# Substitutions in a minibinder against a bacterial cyclic nucleotide-binding protein

How can a small helical protein cover oily side chains while accommodating the charges beside them? That is the problem at this site on a bacterial cyclic nucleotide-binding domain-containing protein, where leucines and isoleucines lie among polar residues. Our binder has 68 residues and three helices. Nothing here was measured: all structures and effects on binding are computed.

Target sequence: MLSVRKILILKKVPLFKDMTADALSILSSIAEEKVFGKSNQVFEKGDQGSSLYIIIDGSIRIHDAYDVQKASKTLAILKEGDFFGELSILGNESRSASATAVDDSVLLEIGQEPFHRMLMENFDLSKNLISTLADRIRQLTNKLQD

Starting binder: SRAERQAARVLASLQRQIQPVVRRARPDSPVGIQAREIARFLESLRGSRVPTRLATGVFENEERRRAQ

Folding the sequences together gives this model.
Amino acid sequence: MLSVRKILILKKVPLFKDMTADALSILSSIAEEKVFGKSNQVFEKGDQGSSLYIIIDGSIRIHDAYDVQKASKTLAILKEGDFFGELSILGNESRSASATAVDDSVLLEIGQEPFHRMLMENFDLSKNLISTLADRIRQLTNKLQD
Amino acid sequence: SRAERQAARVLASLQRQIQPVVRRARPDSPVGIQAREIARFLESLRGSRVPTRLATGVFENEERRRAQ
């Protein structure tokens, strides 16, 4: 029951588009459910990233956080089906921003090592990652022109 | 190799596409911060075997499609 629910959610994530049922089953088995209450921090800018996260319920604010006395600058609000934290674990770098739950949220956490293995073994995942980066570059270019 | 050269061209193309955004966006804006993160990531992939393998899947799919 829970594994089937995870697979159905993972199928909707663009990063996992066209992946086989077997590959999605493996992703489901390595993904750990994590619950974050409203306003709880998922990670902080500067942390050494070891996981990526997929939002299955709720919403996450990506922000630049050093000012405890006022709201930090919001970079993005992410919702169900969105993912984050992937660039730091793929680049083996510290987190470039903080992530905090806006509402009570449920995330799937995938560790760096299992994700790298999936990436090396699955052509569709590799293709989707490159396509995702290209789409993000295009979106940022468009926003700059606005 | 041929696959390595093609992967390098794809990564270089993405790096060329993001650089105007990095240069023109305010550094502290959401667009500027995100563009710099992508640029750093693409730079970290330069010369690495792992990044080459990331791109190999795309090239192998294209070769199979053309061979059909």

Each mutant is built on, and compared with, the best design so far, called the reference. All substitutions are in the binder.

## I18V + L45D

In helix 1, I18 rests on target I137; L45, in helix 3, has no steady contact. Is predicted binding lost with I18V + L45D?

No, it improves, and this mutant becomes the reference. V18 still meets target I137, and D45 finds no lasting partner. Elsewhere, V58 and N61 gain contacts with target S126 and F123, while V50 and E60 lose theirs. Helix 3 may sit more comfortably, but neither substitution can be credited alone.

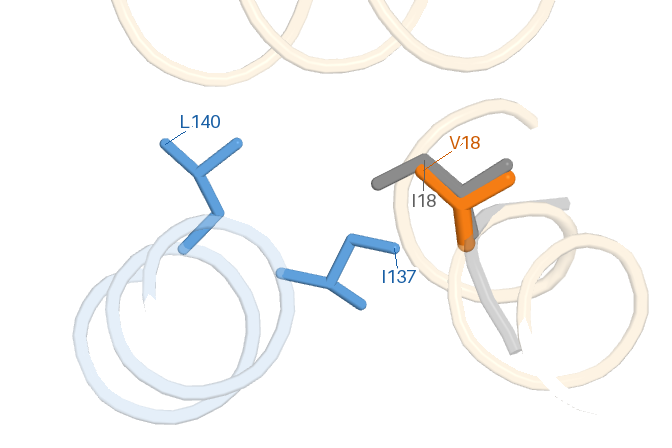
I18V near target I137 and L140, with the old side chain gray, the new one orange and target residues blue. Only one of the repeated predictions is pictured each time, with dashes for its possible hydrogen bonds; the discussion ignores those that don't recur across predictions.

## N61D

N61, in helix 3, lies against target F123. Claim: N61D makes a better binder. Agree or disagree?

Disagree; the prediction is about equal, so the reference stays. D61 keeps the contact, presumably because it has nearly the same shape.

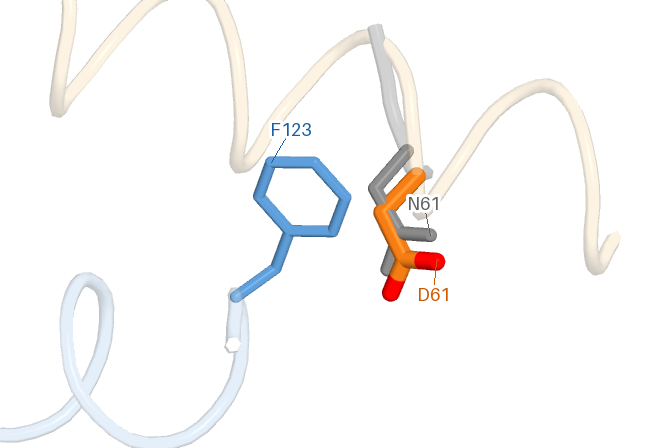
N61D beside target F123.

## P30E

P30, in helix 2, touches L75 on a target strand. How would binding shift with P30E?

It is predicted to weaken, and the substitution is dropped. E30 still reaches target L75, but a carboxylate is probably a poor neighbor for that oily side chain.

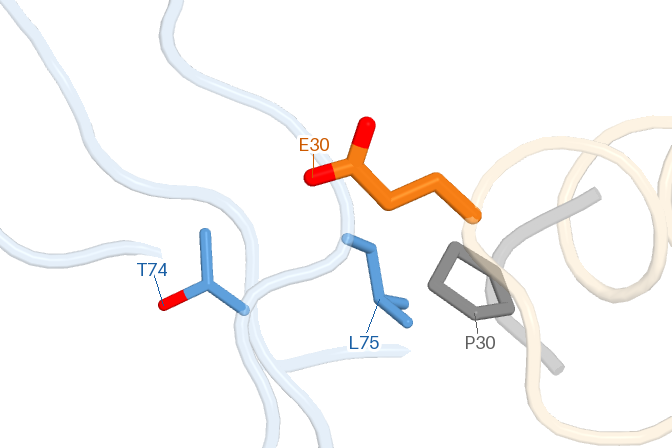
P30E with target T74 and L75.

## L14Q + I38L + L54I

L14 (helix 1) contacts target A134 and I137, I38 (helix 2) target I137, and L54 (helix 3) target L119, M120 and S126. Does this triple mutant bind more tightly or more loosely?

Far more loosely, by prediction, so it is discarded. Q14 loses target A134, L38 moves to R136, and I54 trades M120 for I130. Added polarity and altered branching may spoil a close nonpolar fit, though the blame cannot be divided.

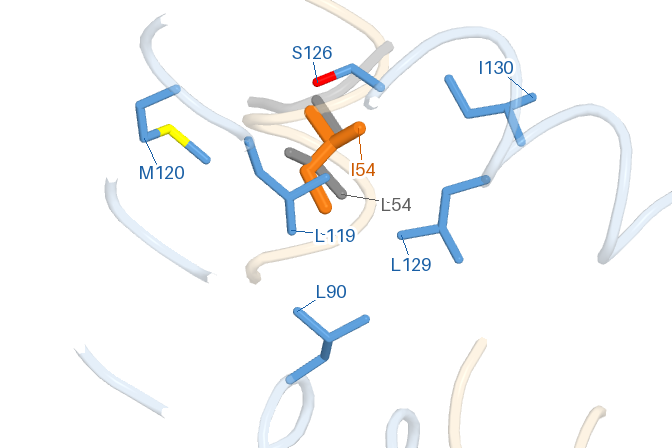
L54I among target L90, L119, M120, S126, L129 and I130.

## P30Y

The reference still has P30 against target L75. Rank P30Y against it: which binds more strongly?

The mutant is predicted to be stronger and becomes the reference. Y30 spans target I62, L75 and A76, although the binder's I33 leaves L75. The broad ring probably covers more nonpolar surface than proline does.

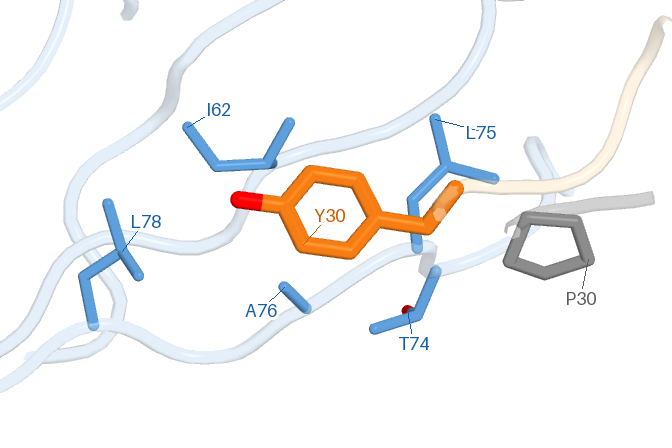
P30Y with target I62, T74, L75, A76 and L78.

## Y30D + A35G + F41H

In helix 2, Y30 covers target I62, L75 and A76, A35 grazes target L140, and F41 sits against target L87, L90 and L133. With all three substitutions, would the binder hold on more firmly?

No, the predicted hold is much weaker, and the reference stands. The complex is too uncertain to read contacts from. Two rings on oily patches give way to more polar groups, and glycine can loosen a helix; any of these could contribute.

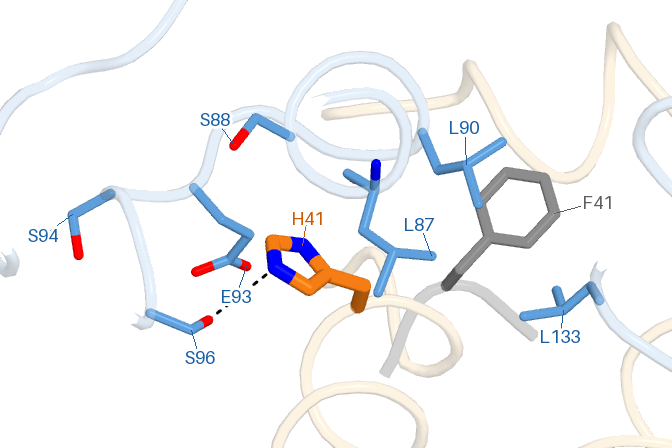
F41H with target L87, S88, L90, E93, S94, S96 and L133.

## Y30P + P51F + R53E

Y30 lies on target I62, L75 and A76. In helix 3, P51 has no stable contact and R53 leans on target M120. Is predicted binding lost with this trio?

No, it is gained, giving a new reference. F51 reaches target I130 and L133, P30 touches K73 and L75, and E53 only brushes H116. The binder's Q34 gains a hydrogen bond to the target's L75 backbone, while R65 loses a salt bridge to target D124. Burying the new ring is a plausible source of the gain, but P51F is never tested alone.

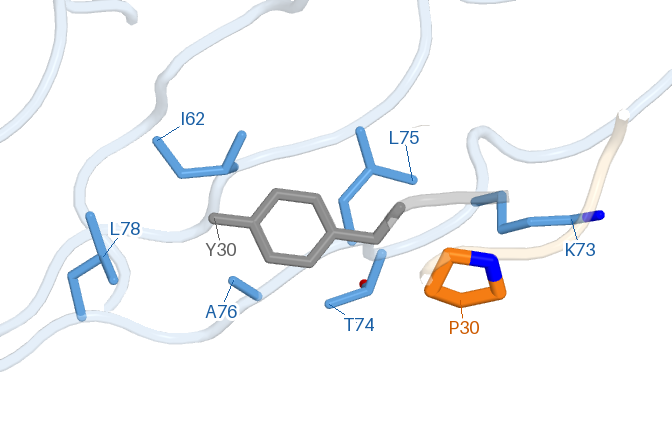
Y30P with target I62, K73, T74, L75, A76 and L78.

## D28Y + R40H + V50I

D28, in a loop, makes a salt bridge and a backbone hydrogen bond with target K73. R40 (helix 2) skims target E93, and V50 (helix 3) skims target L90. Claim: this mutant binds better. Agree or disagree?

Disagree; predicted binding is similar, and nothing is kept. Y28 retains the hydrogen bond without the salt bridge, H40 hydrogen-bonds to target E93, and I50 meets L90 and H116. Gains and losses may cancel, or all be small.

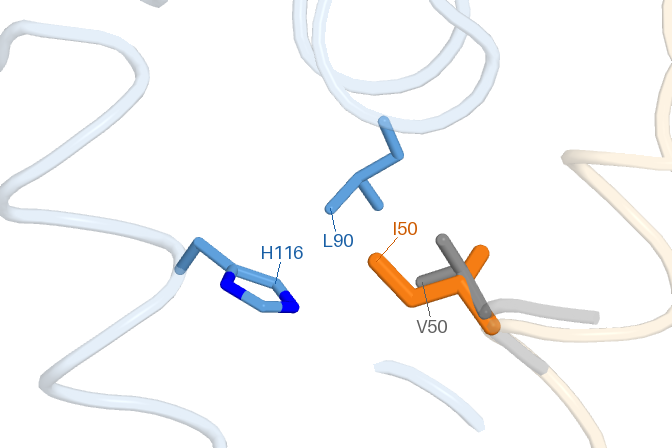
V50I with target L90 and H116.

## L42I

L42, in helix 2, lightly touches target L133 and I137. How would binding shift with L42I?

No real shift is predicted, so leucine stays. I42 only grazes target L133, and R65 regains its salt bridge to target D124. Branching probably matters little at so marginal a contact.

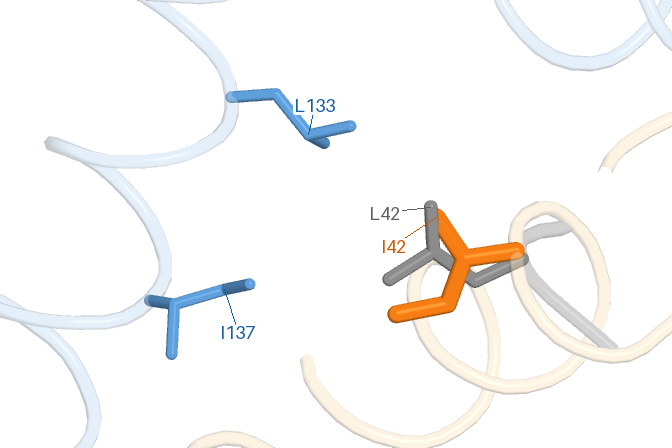
L42I near target L133 and I137.

## R24S + Q34E + G57R

R24 (helix 1) lies along target L144. Q34 (helix 2) touches target L140 and hydrogen-bonds to the L75 backbone, while G57 (helix 3) just reaches target F123. Does this mutant bind more tightly or more loosely?

Neither, by prediction, and the reference holds. S24 keeps its contact, E34 exchanges the hydrogen bond for a salt bridge with target R136, and R57 hydrogen-bonds to the target's M120 backbone. The new polar pairs may merely repay the cost of shedding water.

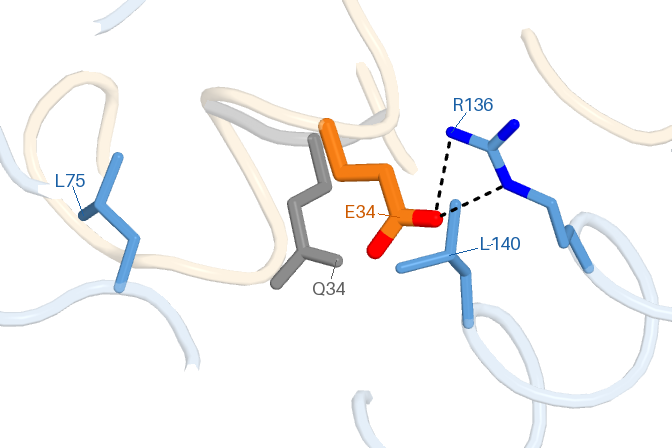
Q34E with target L75, R136 and L140.

## Q17T + A25D + F41L

Q17 (helix 1) brushes target I137 and T141, and the loop residue A25 brushes target L144. F41 nestles among target L87, L90, G91 and L133. Which binds more strongly, mutant or reference?

The reference, by a wide predicted margin, so it stays. T17 touches target I137 and D25 has no steady partner, while L41 keeps only L90. Leucine probably underfills the ring's space, although the other substitutions may share the blame.

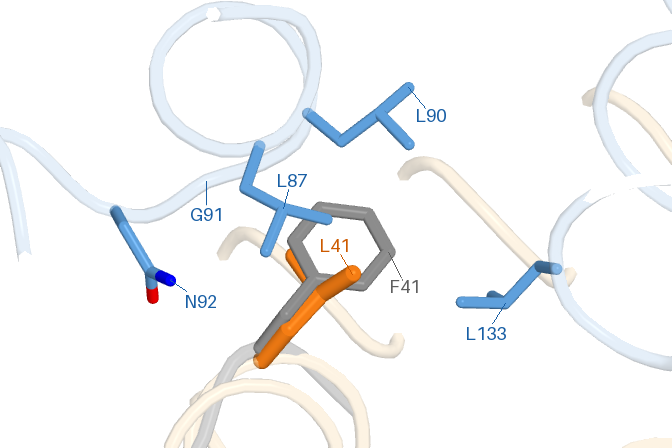
F41L with target L87, L90, G91, N92 and L133.

## V31L + R40Y

In helix 2, V31 contacts target L140 and K143, and R40 hardly reaches target E93. Would these larger hydrophobic residues give a firmer hold?

No, the modelled hold is about the same, and neither is retained. L31 adds target L144, and Y40 settles against E93. These contacts may be too exposed to add much.

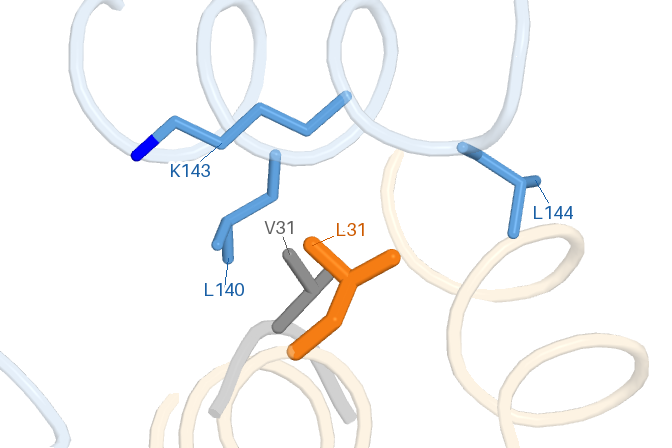
V31L with target L140, K143 and L144.

## R24Y + A35P

R24 rests on target L144, and A35, within helix 2, grazes target L140. Is predicted binding lost with this pair?

Yes, it falls sharply, and both are dropped. Y24 and P35 touch those same partners, but Q34 loses its hydrogen bond to the target's L75 backbone. Proline cannot donate a backbone hydrogen bond and may distort the helix, though its effect is not isolated.

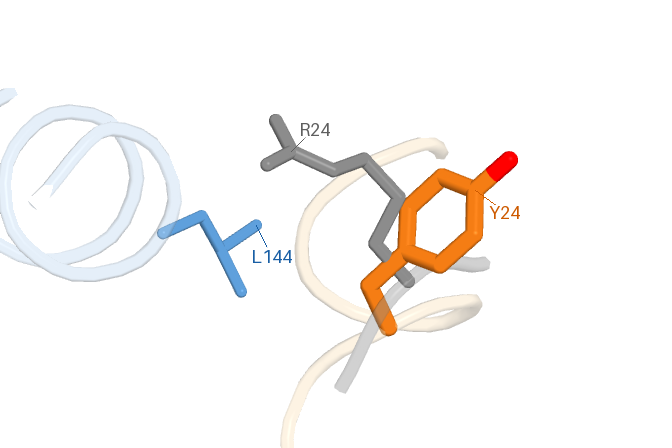
R24Y beside target L144.

## E37Y

E37, in helix 2, contacts target L87 and S96 and hydrogen-bonds to the latter. Claim: E37Y binds better. Agree or disagree?

Disagree; the two are predicted to be about equal, so glutamate stays. Y37 touches both residues and hydrogen-bonds to the target's S88 backbone instead. One polar contact seemingly stands in for another.

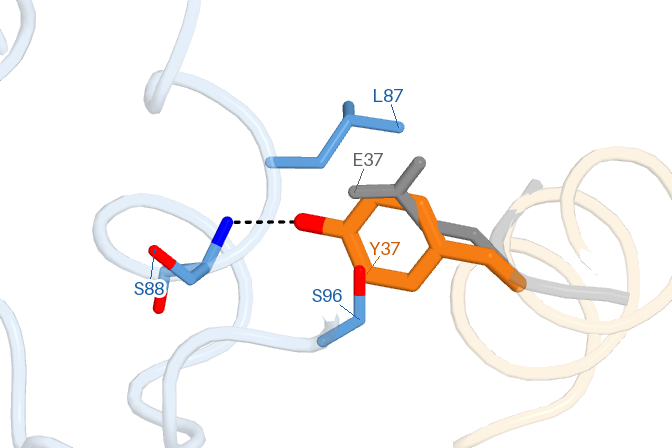
E37Y with target L87, S88 and S96.

## A25Y

The loop residue A25 makes only glancing contact with target L144. How would binding shift with A25Y?

It is predicted to hold level, leaving the reference unchanged. Y25 lies against target K143 and hydrogen-bonds to its backbone, but V18 loses target I137 and V31 loses target L140. Those losses may offset the gain.

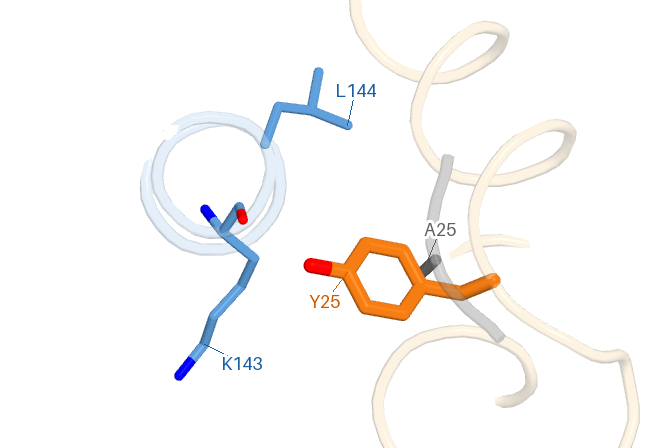
A25Y with target K143 and L144.

## V21L + D28N

V21, in helix 1, meets target L140, T141 and L144, while D28 pairs with target K73. Does this mutant bind more tightly or more loosely?

Neither; predicted binding is comparable, and it is not adopted. L21 keeps all three partners, though V18 leaves target I137. N28 preserves only the backbone hydrogen bond, again suggesting that the salt bridge is dispensable.

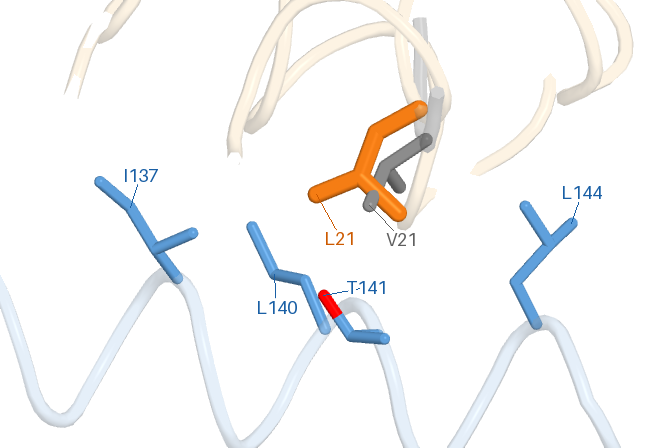
V21L with target I137, L140, T141 and L144.

## L14I + I38V + L54K

L14 touches target A134 and I137, I38 target L133 and I137, and L54 target L119. Which binds more strongly, mutant or reference?

The reference is predicted to be far stronger and is kept. The mutant has no reliable modelled placement. Lysine brings charge to an oily contact, and the other substitutions reshape nonpolar packing, but their effects cannot be separated.

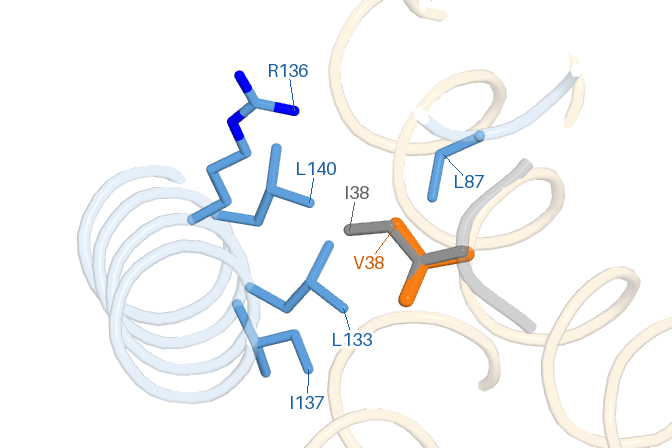
I38V with target L87, L133, R136, I137 and L140.

## What the target wants

The best design carries I18V + L45D + P51F + R53E, with position 30 back at proline. It is predicted to bind far better than the start, through a confidently modelled interface.

Final binder: SRAERQAARVLASLQRQVQPVVRRARPDSPVGIQAREIARFLESDRGSRVFTELATGVFENEERRRAQ

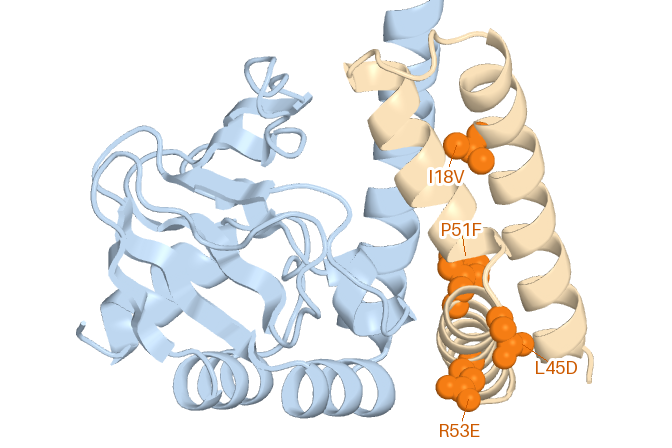
The final complex, with the target pale blue, the binder pale orange and side chains that differ from the start as orange spheres.

The predictions favor a well-fitted nonpolar core. Keep aromatic rings at binder positions 41, against target L87, L90, G91 and L133, and 51, against I130 and L133. Keep L14, V18, V21, V31 and I38 along the target helix running from L133 to L144, and L54 on target L119. Most of this evidence comes from combined substitutions, so individual requirements remain inferences.

Beside target L75, binder position 30 favors proline or tyrosine over an acid. Binder positions 24, 25, 28, 34, 37 and 40 accept some variety, but new hydrogen bonds and salt bridges there bring no clear predicted gain. The predictions argue against polar groups in the core, a smaller side chain at 41, and glycine or proline at 35 within helix 2.